# Substitutions in a nanobody against a gammaproteobacterial integrase

The target, an integrase from Gammaproteobacteria (possibly a single domain): MAVNLTETAIRALKAKKTSFYVWSNSSQRGTGRLGVKVQSSGSKIFYFRYYVEKGKKERFIQLGIWPEMKLATANELAKKYGAWLIEGKDPQAELERQQFAEQQRIQLHQSQGSLKH

The starting nanobody, numbered sequentially along its chain: QVQLQESGGGLVQAGGSLRLSCAASGTTVSINAMGWYRQAPGKEREFVATIHPLGYTSYADSVKGRFTISRDNAKNTVYLQMNSLKPEDTAVYYCAVNLNTEDGRRYWGQGTQVTVSS

Predicted starting complex, target first:
């Protein structure tokens, strides 16, 4: 299901017997898609759906729980992840790569005698 | 196996400060959403703060401007700095991780008691 996501639309979504997704209709080709999973409990969770292996494999990344995370933040995350996809990068792998690079930077900084607090 | 250990709770006078820590093992705080929640006696567990891998933070209205969530990726630890504490902040505080996988499982710590006296 594809809709124009707004805070009002998300608030109005009603739980069903089984969980379901509502996907945004505002994504560009190859940039993934923001959606909301509505659980049978009534919980509403932002997800980012994208494809790897030339469209053969579908992936999902949980972004955050509504309304703890607002739609504006979820949109910003989807834009960042979409930009990585355009660059040919897998968002999950890119998060791990950036964490590894940060740890290397911290280790180098400490070995040069500087302390970070 | 994901484990979260909270520490830093205790008794403090109104207006005081506390810093809670949540040490994680079996998961990486830098690539998952981390959060703090609290539960006062007779009430449902409520959201306090979250931090996303990309640094976005969110706070409950009742704690904005007083509480700050942060993390130290090298120590795999999340913090909650609580300033200007009020008796209404008295609760058990829980650390949580939301895995970024499709099933989005949430794991909870054991909780740490914070008691704010007037």
């Amino acid at each position: 299901m594809a809709v124009n996501l707004t805070e009002t639309a998300i608030r109005a979504l009603k739980a069903k017997k089984t969980s379901f997704y509502v996907w945004s209709n505002s994504s560009q080709r190859g940039t993934g898609r923001l959606g909301v999973k509505v659980q049978s409990s009534g919980s509403k969770i932002f997800y980012f759906r994208y494809y790897v292996e030339k469209g053969k494999k579908e992936r999902f990344i949980q972004l955050g729980i509504w309304p703890e995370m607002k739609l504006a933040t979820a949109n910003e995350l989807a834009k960042k992840y979409g930009a990585w996809l355009i660059e040919g990068k897998d968002p999950q792998a890119e998060l791990e790569r950036q964490q590894f690079a940060e740890q290397q930077r911290i280790q180098l900084h400490q070995s040069q005698g500087s302390l970070k607090h | 196996q994901v484990q979260l250990q909270e520490s830093g709770g205790g008794l403090v006078q109104a207006g005081g400060s506390l810093r809670l820590s949540c040490a994680a093992s079996g998961t990486t705080v830098s690539i998952n959403a981390m959060g703090w929640y609290r539960q006062a006696p007779g009430k449902e567990r409520e959201f306090v703060a979250t931090i996303h891998p990309l640094g976005y933070t969110s706070y409950a209205d009742s704690v904005k401007g007083r509480f700050t969530i942060s993390r130290d990726n090298a120590k795999n630890t999340v913090y909650l700095q609580m300033n200007s504490l009020k008796p209404e902040d008295t609760a058990v505080y829980y650390c949580a991780v939301n895995l970024n996988t499709e099933d989005g499982r949430r794991y909870w710590g054991q909780g740490t008691q914070v008691t704010v006296s007037s």

All structures and binding outcomes here were predicted computationally, and none was measured.

1. Carrying S to G at position 30 (CDR1), with L to M at 54 and S to F at 58 (CDR2), the binder was predicted to bind far more weakly than the parent sequence, here the starting nanobody. Originally S30 touched target Q99, L54 lay against target L77, K80, Y81 and L95, and S58 hydrogen-bonded to the backbone of target E68. The variant had no reliable pose to explain the loss and was dropped.

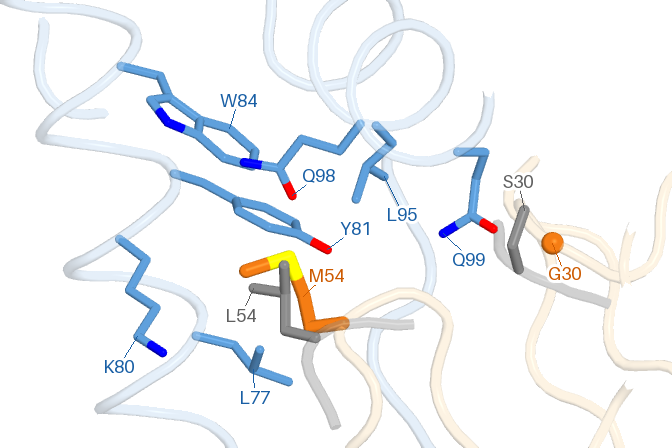
L54M and S30G near target L77, Y81, L95 and Q99, with old side chains gray, new ones orange and target residues blue. In every panel, a dashed line is a polar contact in that particular model; the discussion ignores those that don't recur across predictions.

2. With T to L at position 50, P to D at 53 and Y to N at 56, all in CDR2, the modelled binder fell far short of the parent sequence and was discarded. T50 and P53 had only grazed the target, whereas Y56 rested on its helical residues T73, E76 and L77. Losing that broad ring may have mattered, but no dependable pose emerged.

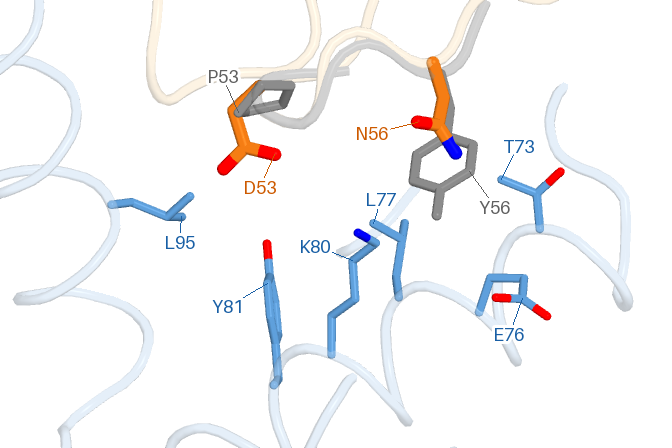
Y56N and P53D overlaid on the parent pose, near target T73, E76, L77 and L95.

3. The substitutions T to R at position 28 (CDR1), Y to E at 56 and G to E at 104 (CDR3) were evaluated together, and the prediction was strongly unfavorable. T28 had made no lasting contact, and G104 very little. Replacing Y56 with a carboxylate could repel target E76, though the variant's placement was too uncertain to tell. The parent sequence stayed.

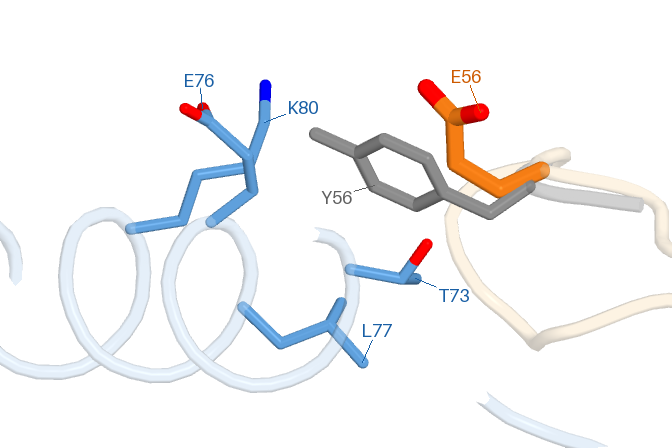
Y56E overlaid on the parent pose, beside target T73, E76, L77 and K80.

4. Carrying V to A at position 29, H to F at 52 and G to F at 104, the binder formed a stronger predicted interaction and became the parent sequence. Position 29 still made no stable contact. Residue 52 moved from target L77 to G64, E68 and M69, while F104 reached target I45, Q62, G64 and I65. The pose shifted, and binder N32 gained hydrogen bonds to the target backbone at Q62 and L63. The rings plausibly buried more nonpolar surface, although neither was tested alone.

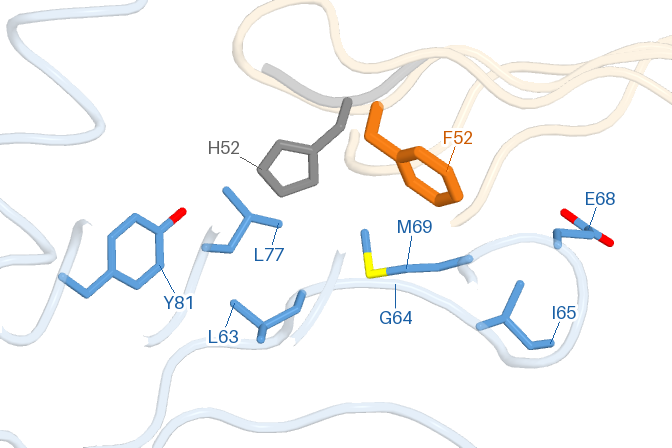
H52F among target G64, E68, M69 and L77.

5. With N to F at position 100 in CDR3, the binder was predicted to outbind the parent sequence, and replaced it. Asparagine had only brushed target Q62, but phenylalanine settled against target I61, Q92 and L95. Neighboring binder residues E102 and D103 gained backbone hydrogen bonds to target Y47 and Q62, respectively. The ring probably filled an underused hydrophobic patch and may have steadied the loop.

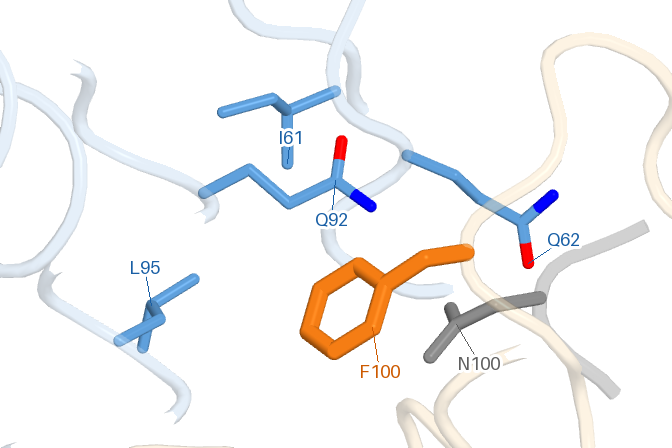
N100F beside target I61, Q62, Q92 and L95.

6. The substitutions S to I at position 30, S to L at 58 and T to D at 101 drew a strongly unfavorable prediction and were not kept. I30 traded a hydrogen bond with target E96 for packing against E96 and Q99. L58 gave up the bond to target E68 and met M69. D101 lost threonine's backbone bond to target Q62 and hardly engaged the surface. Burying polar groups or adding charge can be costly, but these contacts did not single out a cause.

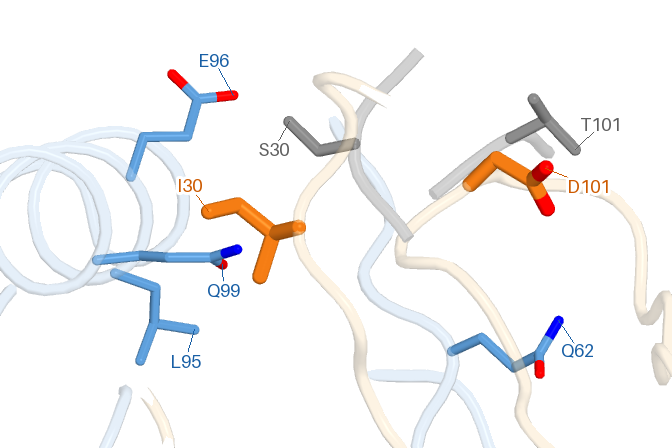
S30I and T101D near target Q62, L95, E96 and Q99.

7. Carrying N to S at position 32, L to I at 54 and D to V at 103, the binder had a far weaker computed interaction, so the parent sequence stood. Binder positions 32 and 103 both lost their hydrogen bonds to target Q62. I54 kept target K80 but exchanged L77 and L95 for Y81 and W84. The shorter serine and the differently branched isoleucine may both have loosened the fit.

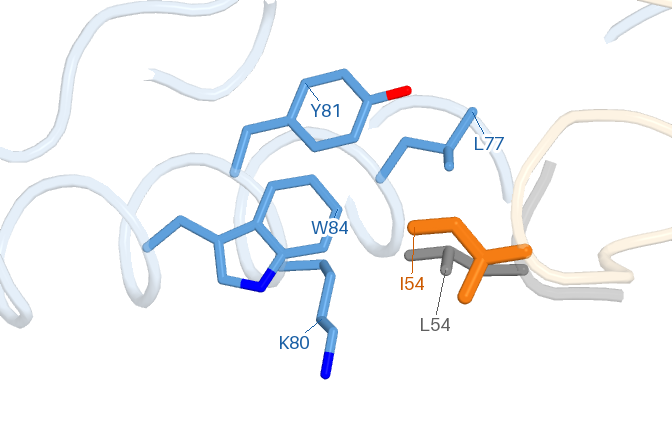
L54I near target L77, K80, Y81 and W84, with the old binder overlaid on the new pose.

8. With S to R at position 30, F to Q at 100 and T to L at 101, the modelled binder roughly matched the parent sequence, which was retained. R30 made a salt bridge to target E96, and L101 preserved the backbone bond to target Q62. Q100 left target Q92 and L95 but kept I61 and bonded to the Q62 backbone. Polar gains may have offset the missing ring.

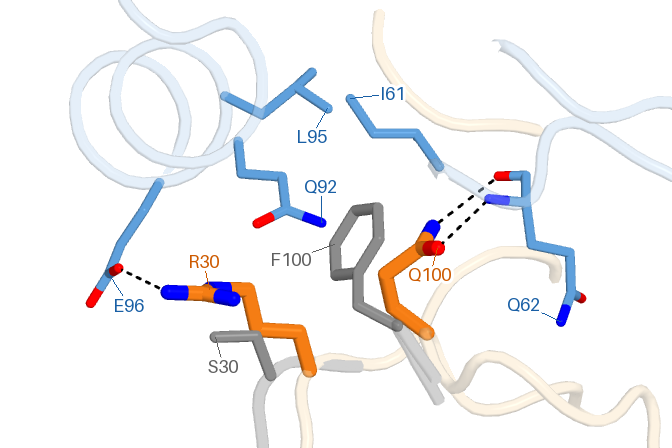
F100Q and S30R near target I61, Q62, L95 and E96.

9. The substitution P to F at position 53 was evaluated alone, and the prediction was neutral. The ring extended proline's contact with target L95 to Q98 and Q99. Meanwhile, binder E102 lost target F60 and binder D103 lost its bond to target Q62, so gains and losses may have cancelled. The parent sequence was unchanged.

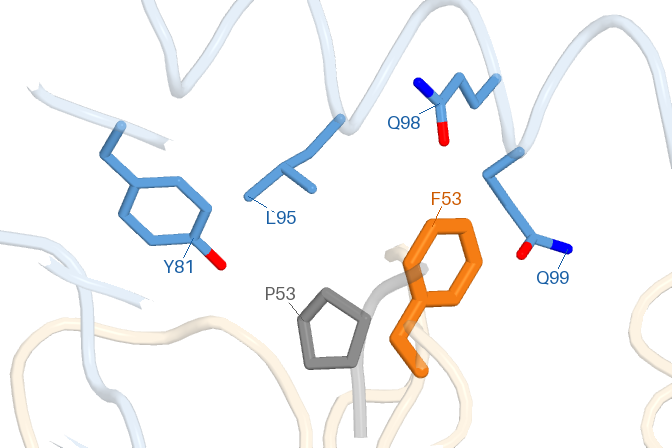
P53F beside target Y81, L95, Q98 and Q99.

10. Carrying S to N at position 30, L to T at 54 and L to S at 99, the binder was expected to bind much more weakly than the parent sequence and was set aside. S30 had bonded to target E96, and L99 had only skimmed target Q62. Small, polar threonine may have been a poor replacement for L54 against target L77, K80 and L95, but there was no trustworthy pose to check.

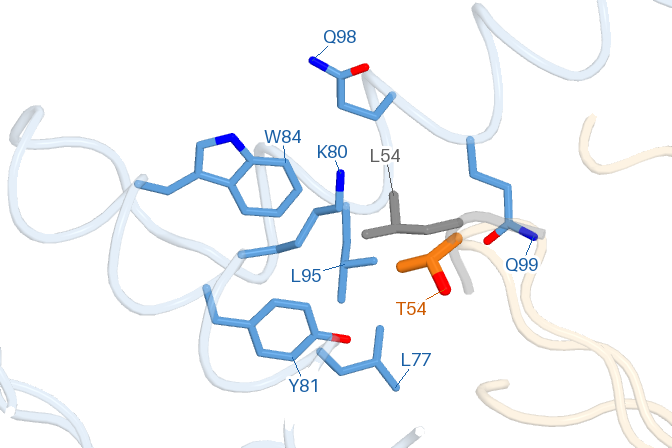
L54T overlaid on the parent pose, near target L77, K80, Y81 and L95.

11. With F to P at position 100, T to G at 101 and E to D at 102, the binder was predicted to underperform the parent sequence and was not kept. G101 made backbone bonds to target Y47 and Q62, and D102 to target K37 and Y47, though it lost F60. P100 held none of the ring's contacts. Unlike glutamine in trial 8, proline offered nothing in exchange, which may explain part of the decline.

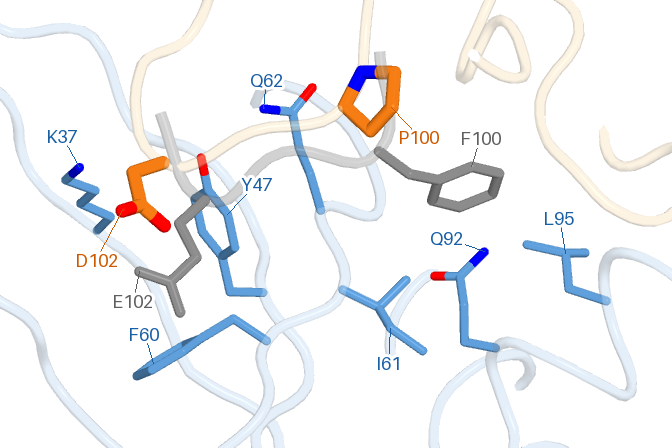
E102D and F100P near target K37, Y47, F60, I61 and L95.

12. The substitutions F to L at position 52, L to Y at 54 and D to Q at 103 were predicted to be strongly unfavorable and were dropped. Beforehand, F52 touched target M69 and D103 made a backbone bond to target Q62. Tyrosine may have been too bulky for leucine's place by target L77, K80 and L95, although the model found no convincing pose.

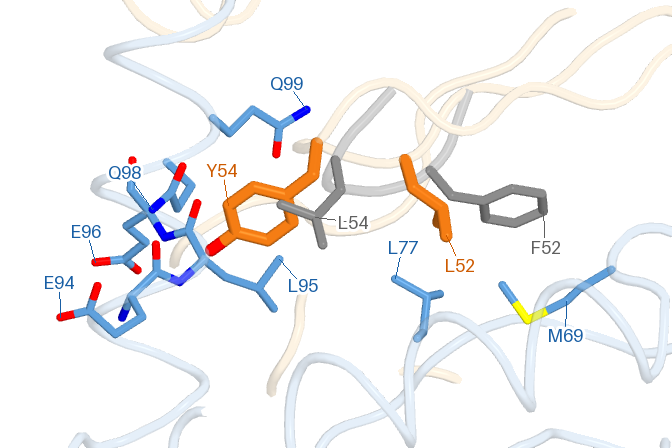
L54Y and F52L overlaid on the parent pose, near target M69, L77 and L95.

13. Carrying T to R at position 50, Y to H at 56 and L to A at 99, the binder had a much weaker predicted interaction than the parent sequence, which remained. T50 and L99 had been marginal contacts. Histidine offered less surface than Y56 for target T73, E76 and L77, and arginine may have crowded the region near target E68. The unresolved pose left both ideas open.

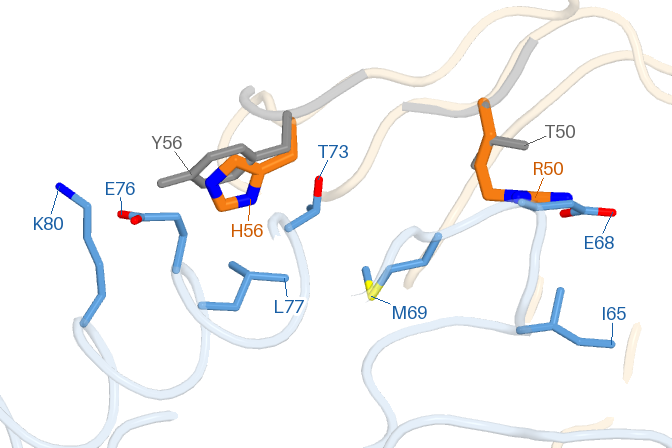
Y56H and T50R overlaid on the parent pose, near target E68, T73, E76 and L77.

14. With S to I at position 30, P to F at 53 and S to L at 58, the binder was predicted to outbind the parent sequence and took its place. I30 and L58 again gave up serine's hydrogen bonds. I30 covered target L95, E96 and Q99, F53 joined it on L95 and Q99, and L58 met target M69 and T73. Binder framework residues N73 and A74 gained backbone bonds to target Q99 and Q103. Since F53 alone had been neutral, the substitutions may have cooperated. The contrast with trial 6 suggested that D101 had been harmful there, or that I30 and L58 needed F53.

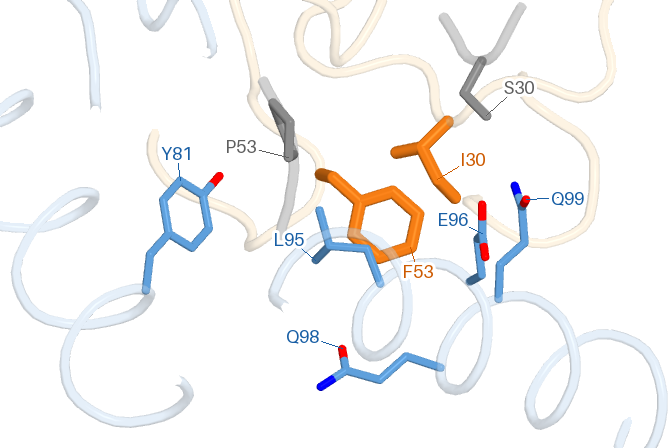
S30I and P53F near target L95, E96, Q98 and Q99.

15. The substitutions F to I at position 53, L to F at 54 and F to Y at 100 gave a strongly unfavorable prediction and were discarded. I53 and Y100 both lost target L95, and Y100 also lost Y81. F54 kept L95 but left target K80, Y81 and W84. A new salt bridge from binder D103 to target K37 apparently could not compensate for the poorer hydrophobic packing.

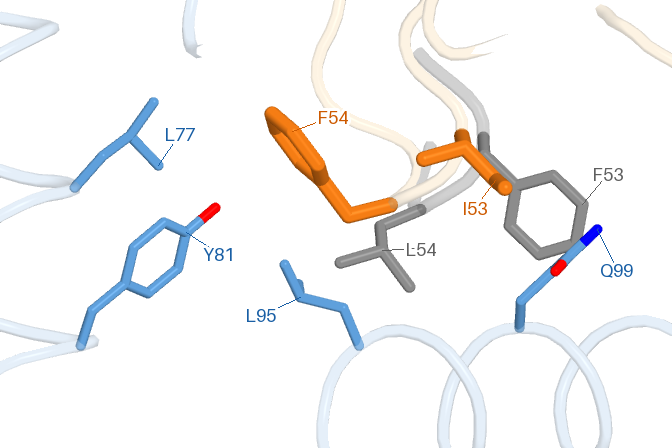
L54F and F53I near target L77, Y81, L95 and Q99, with the old binder overlaid on the new pose.

16. Carrying I to S at position 30, F to L at 53 and F to P at 100, the binder was computed to bind far more weakly than the parent sequence and was not kept. All three original side chains had touched target L95. Shrinking them together probably stripped that patch of its cover, though no reliable pose was available to confirm it.

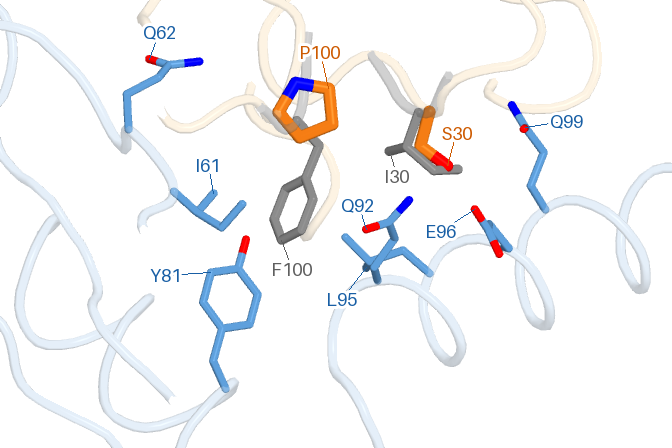
F100P and I30S overlaid on the parent pose, near target I61, Y81, L95 and Q99.

The best design came from trial 14 and combined V29A, S30I, H52F, P53F, S58L, N100F and G104F. Its interface was modelled with confidence, and its predicted binding far exceeded that of the starting nanobody.

Final sequence: QVQLQESGGGLVQAGGSLRLSCAASGTTAIINAMGWYRQAPGKEREFVATIFFLGYTLYADSVKGRFTISRDNAKNTVYLQMNSLKPEDTAVYYCAVNLFTEDFRRYWGQGTQVTVSS

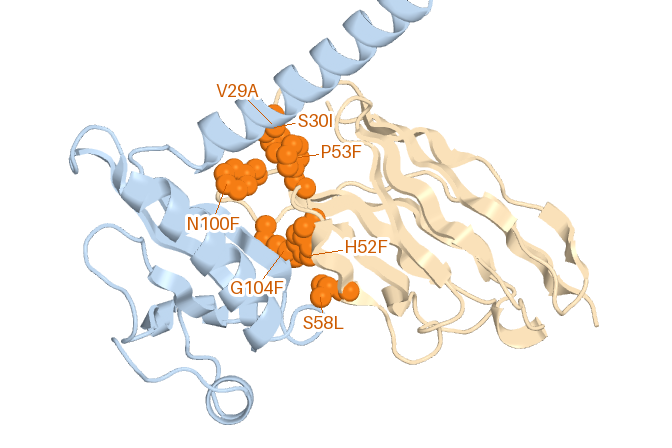
The final complex, with the target pale blue, the binder pale orange and side chains that differ from the start as orange spheres.

The predictions favored hydrophobic coverage of the target's helices. Binder I30, F53, L54 and F100 converged on target L95, with L54 also reaching K80, Y81 and W84. Binder F52, Y56 and L58 together covered target M69, T73, E76 and L77, while F104 lay against target I45, Q62 and I65. Only F100 was shown to help on its own.

Polar contacts completed the modelled interface. Binder N32 and the CDR3 backbone hydrogen-bonded to the target strand around Q62, binder Y37 and R106 paired with target E68, and the binder framework at 73, 74 and 76 engaged target Q99 and Q103.

The predictions also favored keeping L54 and Y56, since every variant that replaced either fared far worse, though always alongside other substitutions. With the same caveat, they argued against proline at binder position 100, aspartate at 101, and shrinking several side chains around target L95 at once.